The binder covers a mostly helical surface of its target, an arsenate reductase family protein from Bacillota, where leucines lie among charged and small polar residues. The binder is a 126-residue nanobody, numbered sequentially rather than by an antibody scheme. All structures and outcomes here come from computation, not experiment.

Target sequence: MKTLFICYPKCSTCQKAKKHLIEAAVEFEEQHIVNSTPTSEQLKKYHEMSGLPLKRLFNTSGNSYKALNLKDKFDSLSDQEAYDLLASDGMLIKRPILVLENQVFFGYNKDQWPQ

Starting nanobody: QVQLQESGGGLVAAGGSLRLSCAASGNISGIVQYGWYRQAPGKERELVASIFTRFIIIYADSVKGRFTISRDNAKNTVYLAMASLKPEDTAVYYCAAKSRDSGGGFFRDPDAYDYWGQGTQVTVSS

The two are predicted to dock like this:
């Protein structure tokens, strides 16, 4: 299985994360999180592989999250509604995403990512 | 295969009210988002209001407090209640729908919507 790096290229954190992968000699495919947003089904799978609480999949500091007033509405979302919402607007998704064979990371984690 | 049919447009005096309806039919079980857009002559199509699933709603700033989007799942119909209408609200109003996983990536982007109605004219006289 080929490693998948899903990112927003203009994001400084994504740029740092990409440099980390290159320096670690990790072979990966790059996917644009906005132009090629993961599907609801893919996000469900990535969520399960990440072991994170559902809210950690969201870019909670982002303008899209704030504009939808999701802080007040998050607890009313079903899991399926949350995956559908993330898939509808890639700017809502916590980035970058690193998809490994048996593990998925949301957000750059220098200490936990392959070295 | 989703069809959207708008109705309820017409001529109304400034300060008046209209309610637009959008009846959805076909394979609608996968629709996650509906929107109302409008296009005035010589202008780009712009978002008026959108509703994701049950309760996540966005309004354009120009219509906040005057327009209300809602849906009736039993009738497969989306509404736009328009009050305190102004001449600048004059436009063709379009209903749009977005399927689960249809792409797009921008939540408010009209290119993210898969299905469009033919439009209904709203004209607000002074």
């Amino acid at each position: 299985m080929k490693t998948l790096f899903i990112c927003y290229p203009k994001c400084s954190t994504c740029q740092k994360a990409k440099k980390h992968l290159i320096e670690a000699a990790v072979e990966f495919e790059e996917q644009h999180i906005v132009n090629s947003t993961p599907t609801s089904e893919q996000l469900k799978k990535y969520h399960e592989m990440s072991g994170l609480p559902l809210k950690r999949l969201f870019n909670t500091s982002g303008n899209s999250y704030k504009a939808l007033n999701l802080k007040d509405k998050f607890d009313s979302l079903s899991d399926q509604e949350a995956y559908d919402l993330l898939a509808s607007d890639g700017m809502l998704i916590k980035r970058p995403i690193l998809v490994l064979e048996n593990q998925v990371f949301f957000g750059y984690n220098k200490d936990q990512w392959p070295q | 295969q989703v069809q959207l049919q708008e109705s309820g447009g017409g001529l109304v005096a400034a300060g008046g009210s209209l309610r637009l309806s959008c009846a959805a039919s076909g394979n609608i079980s996968g629709i996650v988002q509906y929107g109302w857009y409008r296009q005035a002559p010589g202008k780009e199509r712009e978002l008026v209001a959108s509703i994701f699933t049950r309760f996540i709603i966005i309004y354009a700033d120009s219509v906040k407090g005057r327009f209300t989007i809602s849906r009736d799942n039993a009738k497969n119909t989306v509404y736009l209640a328009m009050a305190s209408l102004k001449p600048e609200d004059t436009a063709v109003y379009y209903c749009a729908a977005k399927s689960r996983d249809s792409g797009g990536g921008f939540f408010r982007d009209p290119d993210a919507y898969d299905y469009w109605g033919q439009g209904t004219q709203v004209t607000v006289s002074s």

At the outset, the binder's CDR2 loop lies over target Leu68, Leu85 and the stretch from Lys73 to Glu81, while CDR3 reaches Ser40, Asp84, Ser88 and Asp89. Each trial is compared with the parent sequence, the best design so far, and its edits are kept only if they improve on it. Edited residues are always the binder's, and the partners they touch are the target's.

## Trial 1: positions 53 and 107

What happens with serine in place of Thr53, which grazes Glu81 from CDR2, and isoleucine in place of Phe107, which meets Leu68, Leu85 and Asp89 from CDR3?

Result: The calculation has no real preference, so the parent sequence stays. Ser53 hydrogen-bonds to Glu81, while Ile107 loses the leucines and its backbone hydrogen bond to Asp89. Gain and loss may cancel.

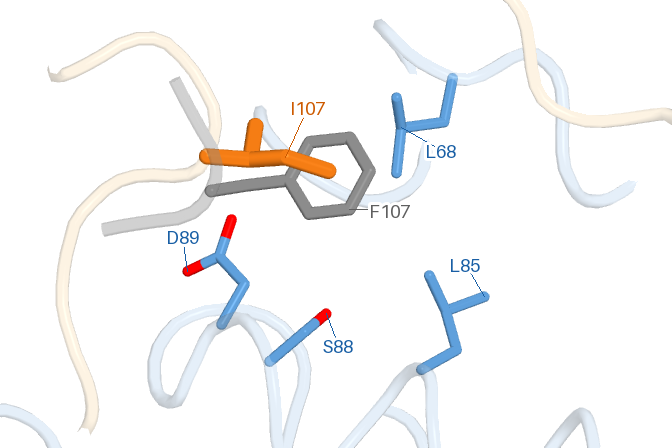
Isoleucine in place of Phe107 near Leu68, Leu85, Ser88 and Asp89, with the old side chain gray, the new one orange and target residues blue. Throughout, dashed lines are the polar contacts of just the one model drawn; the text counts only contacts that most of the models share.

## Trial 2: positions 52 and 98

In CDR2, Phe52 rests against Asp84 and Leu85, and in CDR3, Lys98 leans on Ser88. How does the design fare with methionine in place of Phe52 and asparagine in place of Lys98?

Result: The pair is strongly disfavored by the calculation. No reliable binding arrangement emerges, so contacts cannot show whether losing the ring or shortening the lysine matters more.

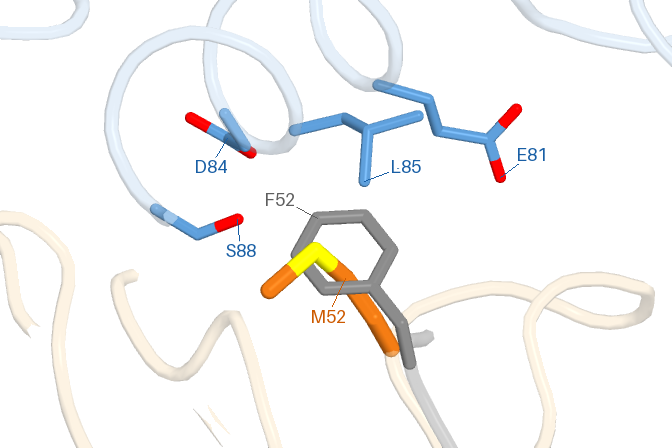
Methionine in place of Phe52, with target Glu81, Asp84, Leu85 and Ser88.

## Trial 3: positions 57 and 58

What comes of glutamate in place of Ile57, which skims Lys73, and leucine in place of Ile58, which touches Leu68, both in CDR2?

Result: The calculation favors these edits, and both enter the parent sequence. Their own contacts hardly change, though Lys98 gains a hydrogen bond to the Ser88 backbone and Phe107 eases off Asp89. Glutamate may suit the positive charge of Lys73, but no salt bridge appears.

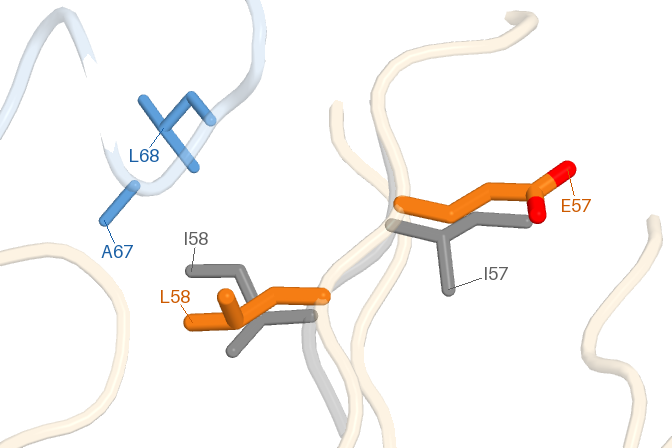
Leucine in place of Ile58 and glutamate in place of Ile57, with target Ala67 and Leu68.

## Trial 4: positions 52 and 108

Phe52 contacts Asp84 and Leu85, while Arg108 in CDR3 has no lasting partner. What follows from methionine in place of Phe52 and threonine in place of Arg108?

Result: The variant is neither favored nor disfavored, and is not kept. Met52 lies against Leu68 and Leu85, and Thr108 stays free. Methionine can evidently serve this hydrophobic patch, which casts suspicion on Asn98 in trial 2, although the parent sequence differed then.

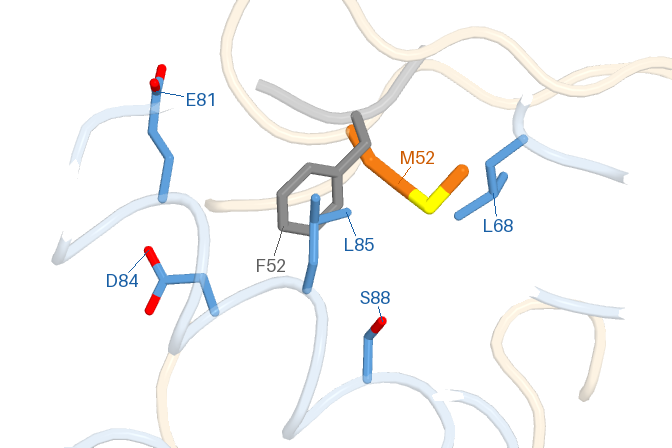
Methionine in place of Phe52, with target Leu68, Glu81, Asp84, Leu85 and Ser88.

## Trial 5: four CDR3 positions

Lys98 and Gly105 hydrogen-bond to the Ser88 backbone, Asp101 hydrogen-bonds to Ser40, and Phe106 covers Leu68 and Leu85. What about histidine in place of both Lys98 and Gly105, alanine in place of Asp101, and glutamine in place of Phe106?

Result: This set is disfavored by the calculation. His105 keeps the backbone bond, but His98 only brushes Ser88, Ala101 loses Ser40, and Gln106 leaves the leucines for Met91. Lost hydrogen bonds and hydrophobic cover could both contribute.

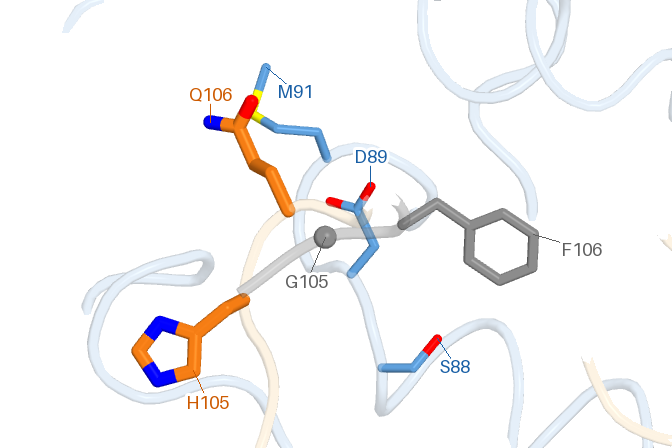
Glutamine in place of Phe106 and histidine in place of Gly105 near Ser88, Asp89 and Met91, with the old binder overlaid on the new pose.

## Trial 6: position 108

Arg108 makes no consistent contact with the target. Does phenylalanine in place of Arg108 matter?

Result: The calculation is indifferent, and arginine stays. The ring just reaches Ala67, probably burying too little surface to count.

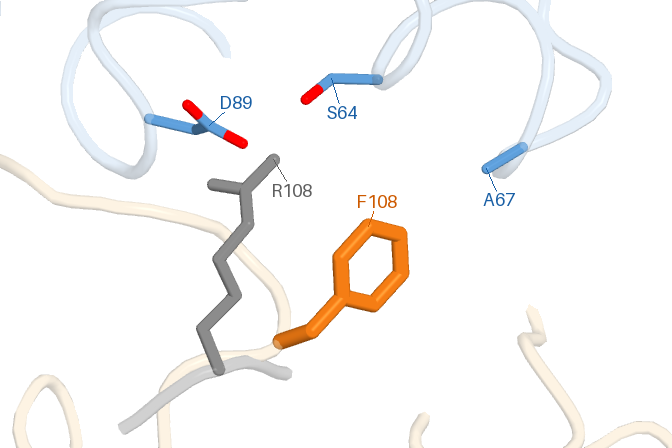
Phenylalanine in place of Arg108, with target Ser64, Ala67 and Asp89.

## Trial 7: positions 53 and 106

Thr53 now sits against Glu81, and Phe106 against Leu68 and Leu85. What is the effect of valine in place of Thr53 and arginine in place of Phe106?

Result: Favored by the calculation, both edits are carried forward. Val53 stays on Glu81. Arg106 forms a salt bridge with Asp89, hydrogen-bonds to Ser64 and lies along Val34 and Met91, while Phe52 shifts from Asp84 toward Leu68 and Ser88. Arginine's long stem and charged tip seem suited to this mixed surface, though the edits are not tested separately.

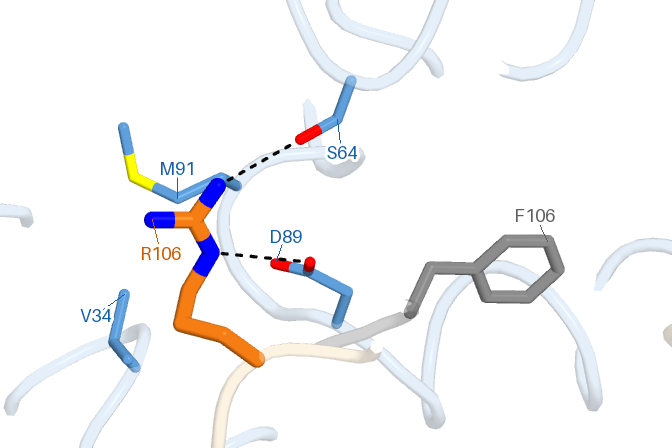
Arginine in place of Phe106 near Val34, Ser64, Asp89 and Met91, with the old binder overlaid on the new pose.

## Trial 8: positions 52 and 107

Phe52 touches Leu68, Leu85 and Ser88, while Phe107 touches Ser64, Leu68, Asp89 and Leu92. How does serine in place of Phe52 do alongside histidine in place of Phe107?

Result: The calculation heavily disfavors the change and yields no trustworthy placement of the binder. Both new side chains are more polar, so poorer cover for the target's leucines is a plausible cause.

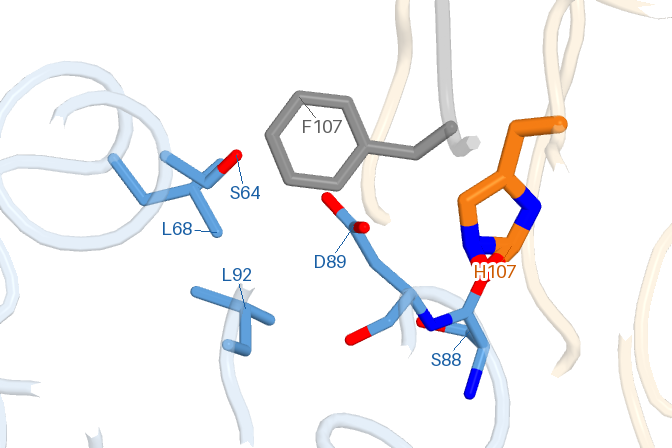
Histidine in place of Phe107, with target Ser64, Leu68, Ser88, Asp89 and Leu92.

## Trial 9: positions 56 and 107

Ile56 in CDR2 spans Leu68, Leu70, Lys73 and Leu77, and Phe107 lies between Ser64, Leu68, Asp89 and Leu92. What happens with valine in place of Ile56 and tryptophan in place of Phe107?

Result: These edits are disfavored by a wide margin. Val56 no longer reaches Lys73 or Leu77, and Trp107 hydrogen-bonds to Asp89 but loses its other partners. Valine may be too short, tryptophan too bulky, or both.

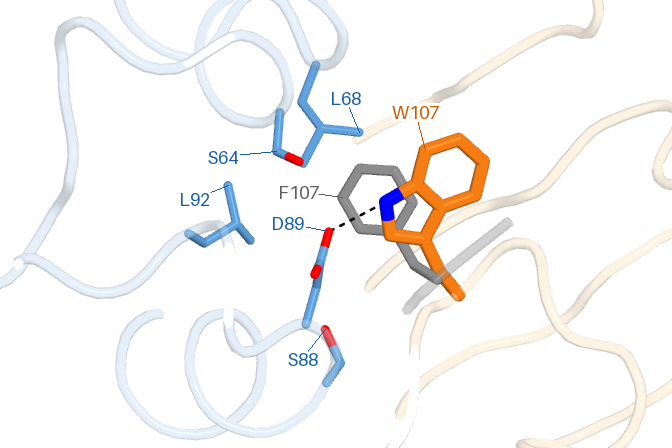
Tryptophan in place of Phe107, with target Ser64, Leu68, Ser88, Asp89 and Leu92.

## Trial 10: position 108

In the present parent sequence, Arg108 grazes Ala67. What does phenylalanine in place of Arg108 do here?

Result: The calculation rates the two about equally, so the edit is left out. Phe108 finds no stable partner, suggesting that this position lies at the margin of the interface.

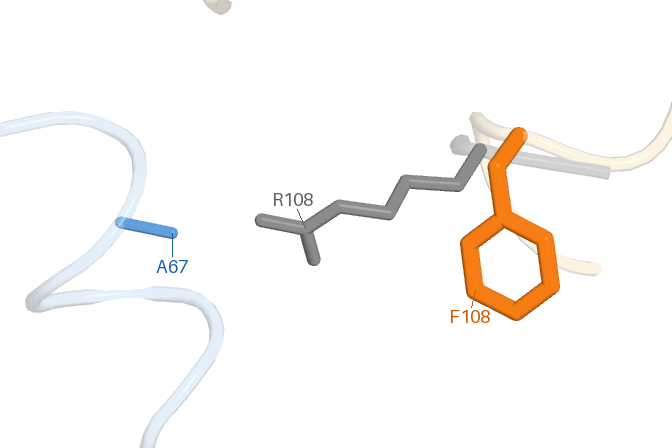
Phenylalanine in place of Arg108, with target Ala67.

## Trial 11: position 55

Phe55 in CDR2 lies across Lys73, Ser76 and Leu77. How does methionine in place of Phe55 compare?

Result: Methionine is disfavored by the calculation. It keeps Ser76 and Leu77 but loses Lys73. A broad ring probably covers the lysine's hydrocarbon stem better than a slender, flexible chain does.

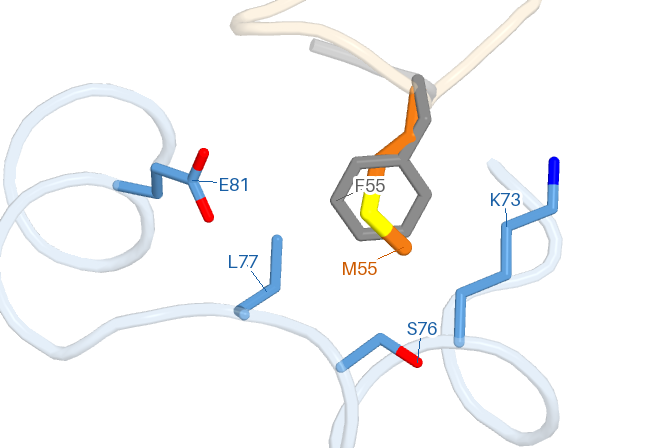
Methionine in place of Phe55, with target Lys73, Ser76, Leu77 and Glu81.

## Trial 12: position 112

Ala112 in CDR3 has no regular contact with the target. What comes of isoleucine in place of Ala112?

Result: The calculation favors isoleucine, which joins the parent sequence. It only brushes Ser88, and Gly105 loses a backbone hydrogen bond with Val34, so the contacts do not explain the gain. The larger side chain might support the loop's shape.

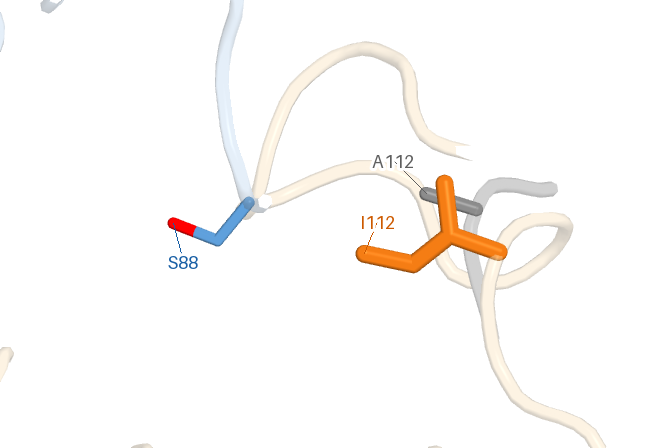
Isoleucine in place of Ala112, with target Ser88.

## Trial 13: position 53

Val53 rests against Glu81. What changes with serine in place of Val53?

Result: The edit is disfavored by the calculation. Ser53 adds a hydrogen bond to Glu81, but Arg54 loses packing against that glutamate, and Phe52 slips from Leu68 and Ser88 toward Asp84. Valine may help seat its neighbors in a way that an exposed hydrogen bond cannot replace.

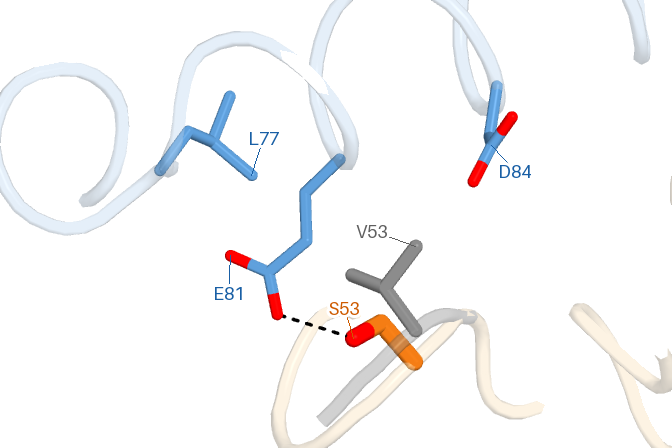
Serine in place of Val53, with target Leu77, Glu81 and Asp84.

## Trial 14: positions 52, 56, 100 and 104

Phe52 and Ile56 cover the target's leucines, while in CDR3, Arg100 forms a salt bridge with Asp84 and Gly104 skims Thr37 and Ala87. What follows from leucine in place of Phe52, valine in place of Ile56, lysine in place of Arg100 and aspartate in place of Gly104?

Result: The combination is sharply disfavored, and no dependable model of the complex emerges. Smaller hydrophobic side chains may leave gaps, and aspartate adds charge near an already acidic surface, but no single edit can be blamed.

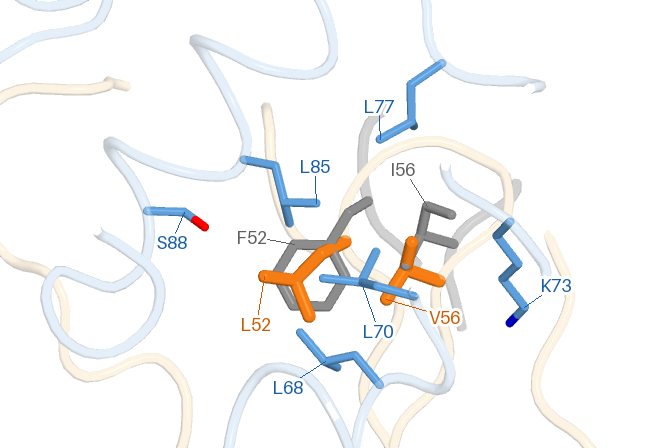
Valine in place of Ile56 and leucine in place of Phe52, with target Leu68, Leu70, Lys73, Leu77, Leu85 and Ser88.

## Trial 15: positions 107 and 108

Phe107 contacts Ser64, Leu68, Ser88, Asp89 and Leu92, and Arg108 grazes Ala67. How does the design fare with isoleucine in place of Phe107 and phenylalanine in place of Arg108?

Result: The calculation disfavors this pair. Ile107 loses Leu92 and Ser88, including a backbone hydrogen bond with the serine, and Arg106 packs less against Asp89. Since Phe108 alone made little difference earlier, isoleucine is the likelier cause.

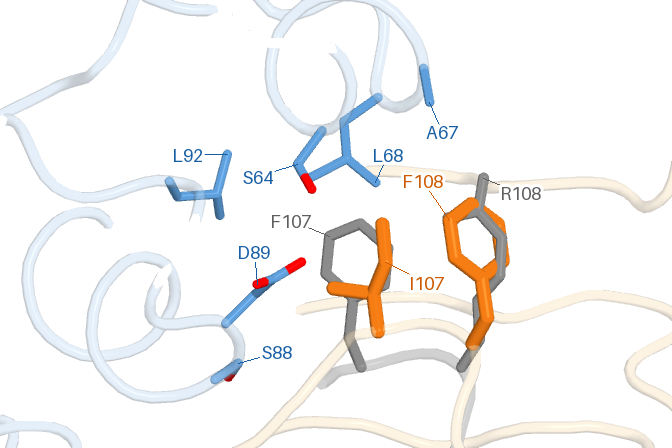
Isoleucine in place of Phe107 and phenylalanine in place of Arg108, with target Ser64, Ala67, Leu68, Ser88, Asp89 and Leu92.

## Trial 16: positions 33, 102, 107 and 108

Gln33 in CDR1 skims Ser88, Ser102 in CDR3 has no steady partner, and Phe107 and Arg108 sit as before. What about alanine in place of Gln33 and glycine in place of Ser102, together with isoleucine in place of Phe107 and phenylalanine in place of Arg108?

Result: All four are kept, as the set is favored by the calculation. Ile107 and Phe108 behave as in trial 15, so the difference traces to Ala33, Gly102 or both, although neither holds a target contact. Lys98 now leans on Ser88, and Gly105 gains a backbone hydrogen bond with it. Extra room or flexibility may let CDR3 settle there.

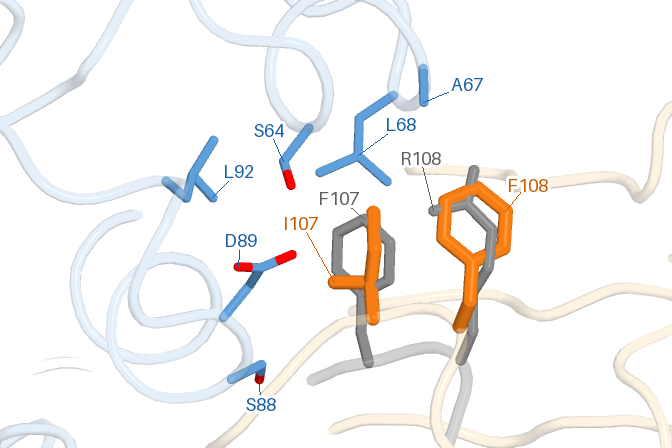
Isoleucine in place of Phe107 and phenylalanine in place of Arg108, shown against target Ser64, Ala67, Leu68, Ser88, Asp89 and Leu92.

## What this target wants

The best design comes from trial 16. The calculation strongly favors it over the start and models its interface with confidence.

Final nanobody: QVQLQESGGGLVAAGGSLRLSCAASGNISGIVAYGWYRQAPGKERELVASIFVRFIELYADSVKGRFTISRDNAKNTVYLAMASLKPEDTAVYYCAAKSRDGGGGRIFDPDIYDYWGQGTQVTVSS

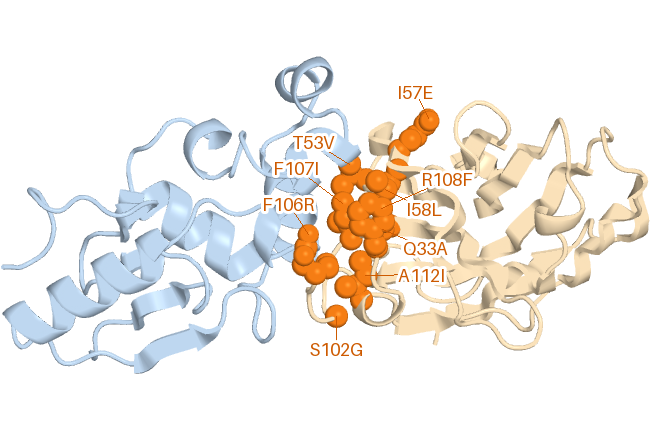
The whole final complex, with the target pale blue, the binder pale orange and side chains that differ from the start as orange spheres.

The predictions favor hydrophobic CDR2 side chains over the target's Leu68, Leu70, Leu77 and Leu85: phenylalanine or methionine at binder position 52, a ring at 55, isoleucine at 56 and leucine at 58. At 53, they prefer valine to serine.

Around that patch, the favored design pairs arginines with target acids: Arg54 with Glu81, Arg100 with Asp84 and Arg106 with Asp89. Binder Lys98 rests on Ser88, and the backbone at 105 and 107 hydrogen-bonds to the target's Ser88 to Gly90 stretch. Position 107 takes phenylalanine, or isoleucine when accompanied by Ala33 and Gly102. Isoleucine is favored at 112 despite little contact, while 108 tolerates varied side chains.

The predictions argue against methionine at 55 and serine in place of Val53. With less certainty, because these edits came in groups, they also discourage serine or leucine at 52, valine at 56, replacing Lys98, and histidine or tryptophan at 107.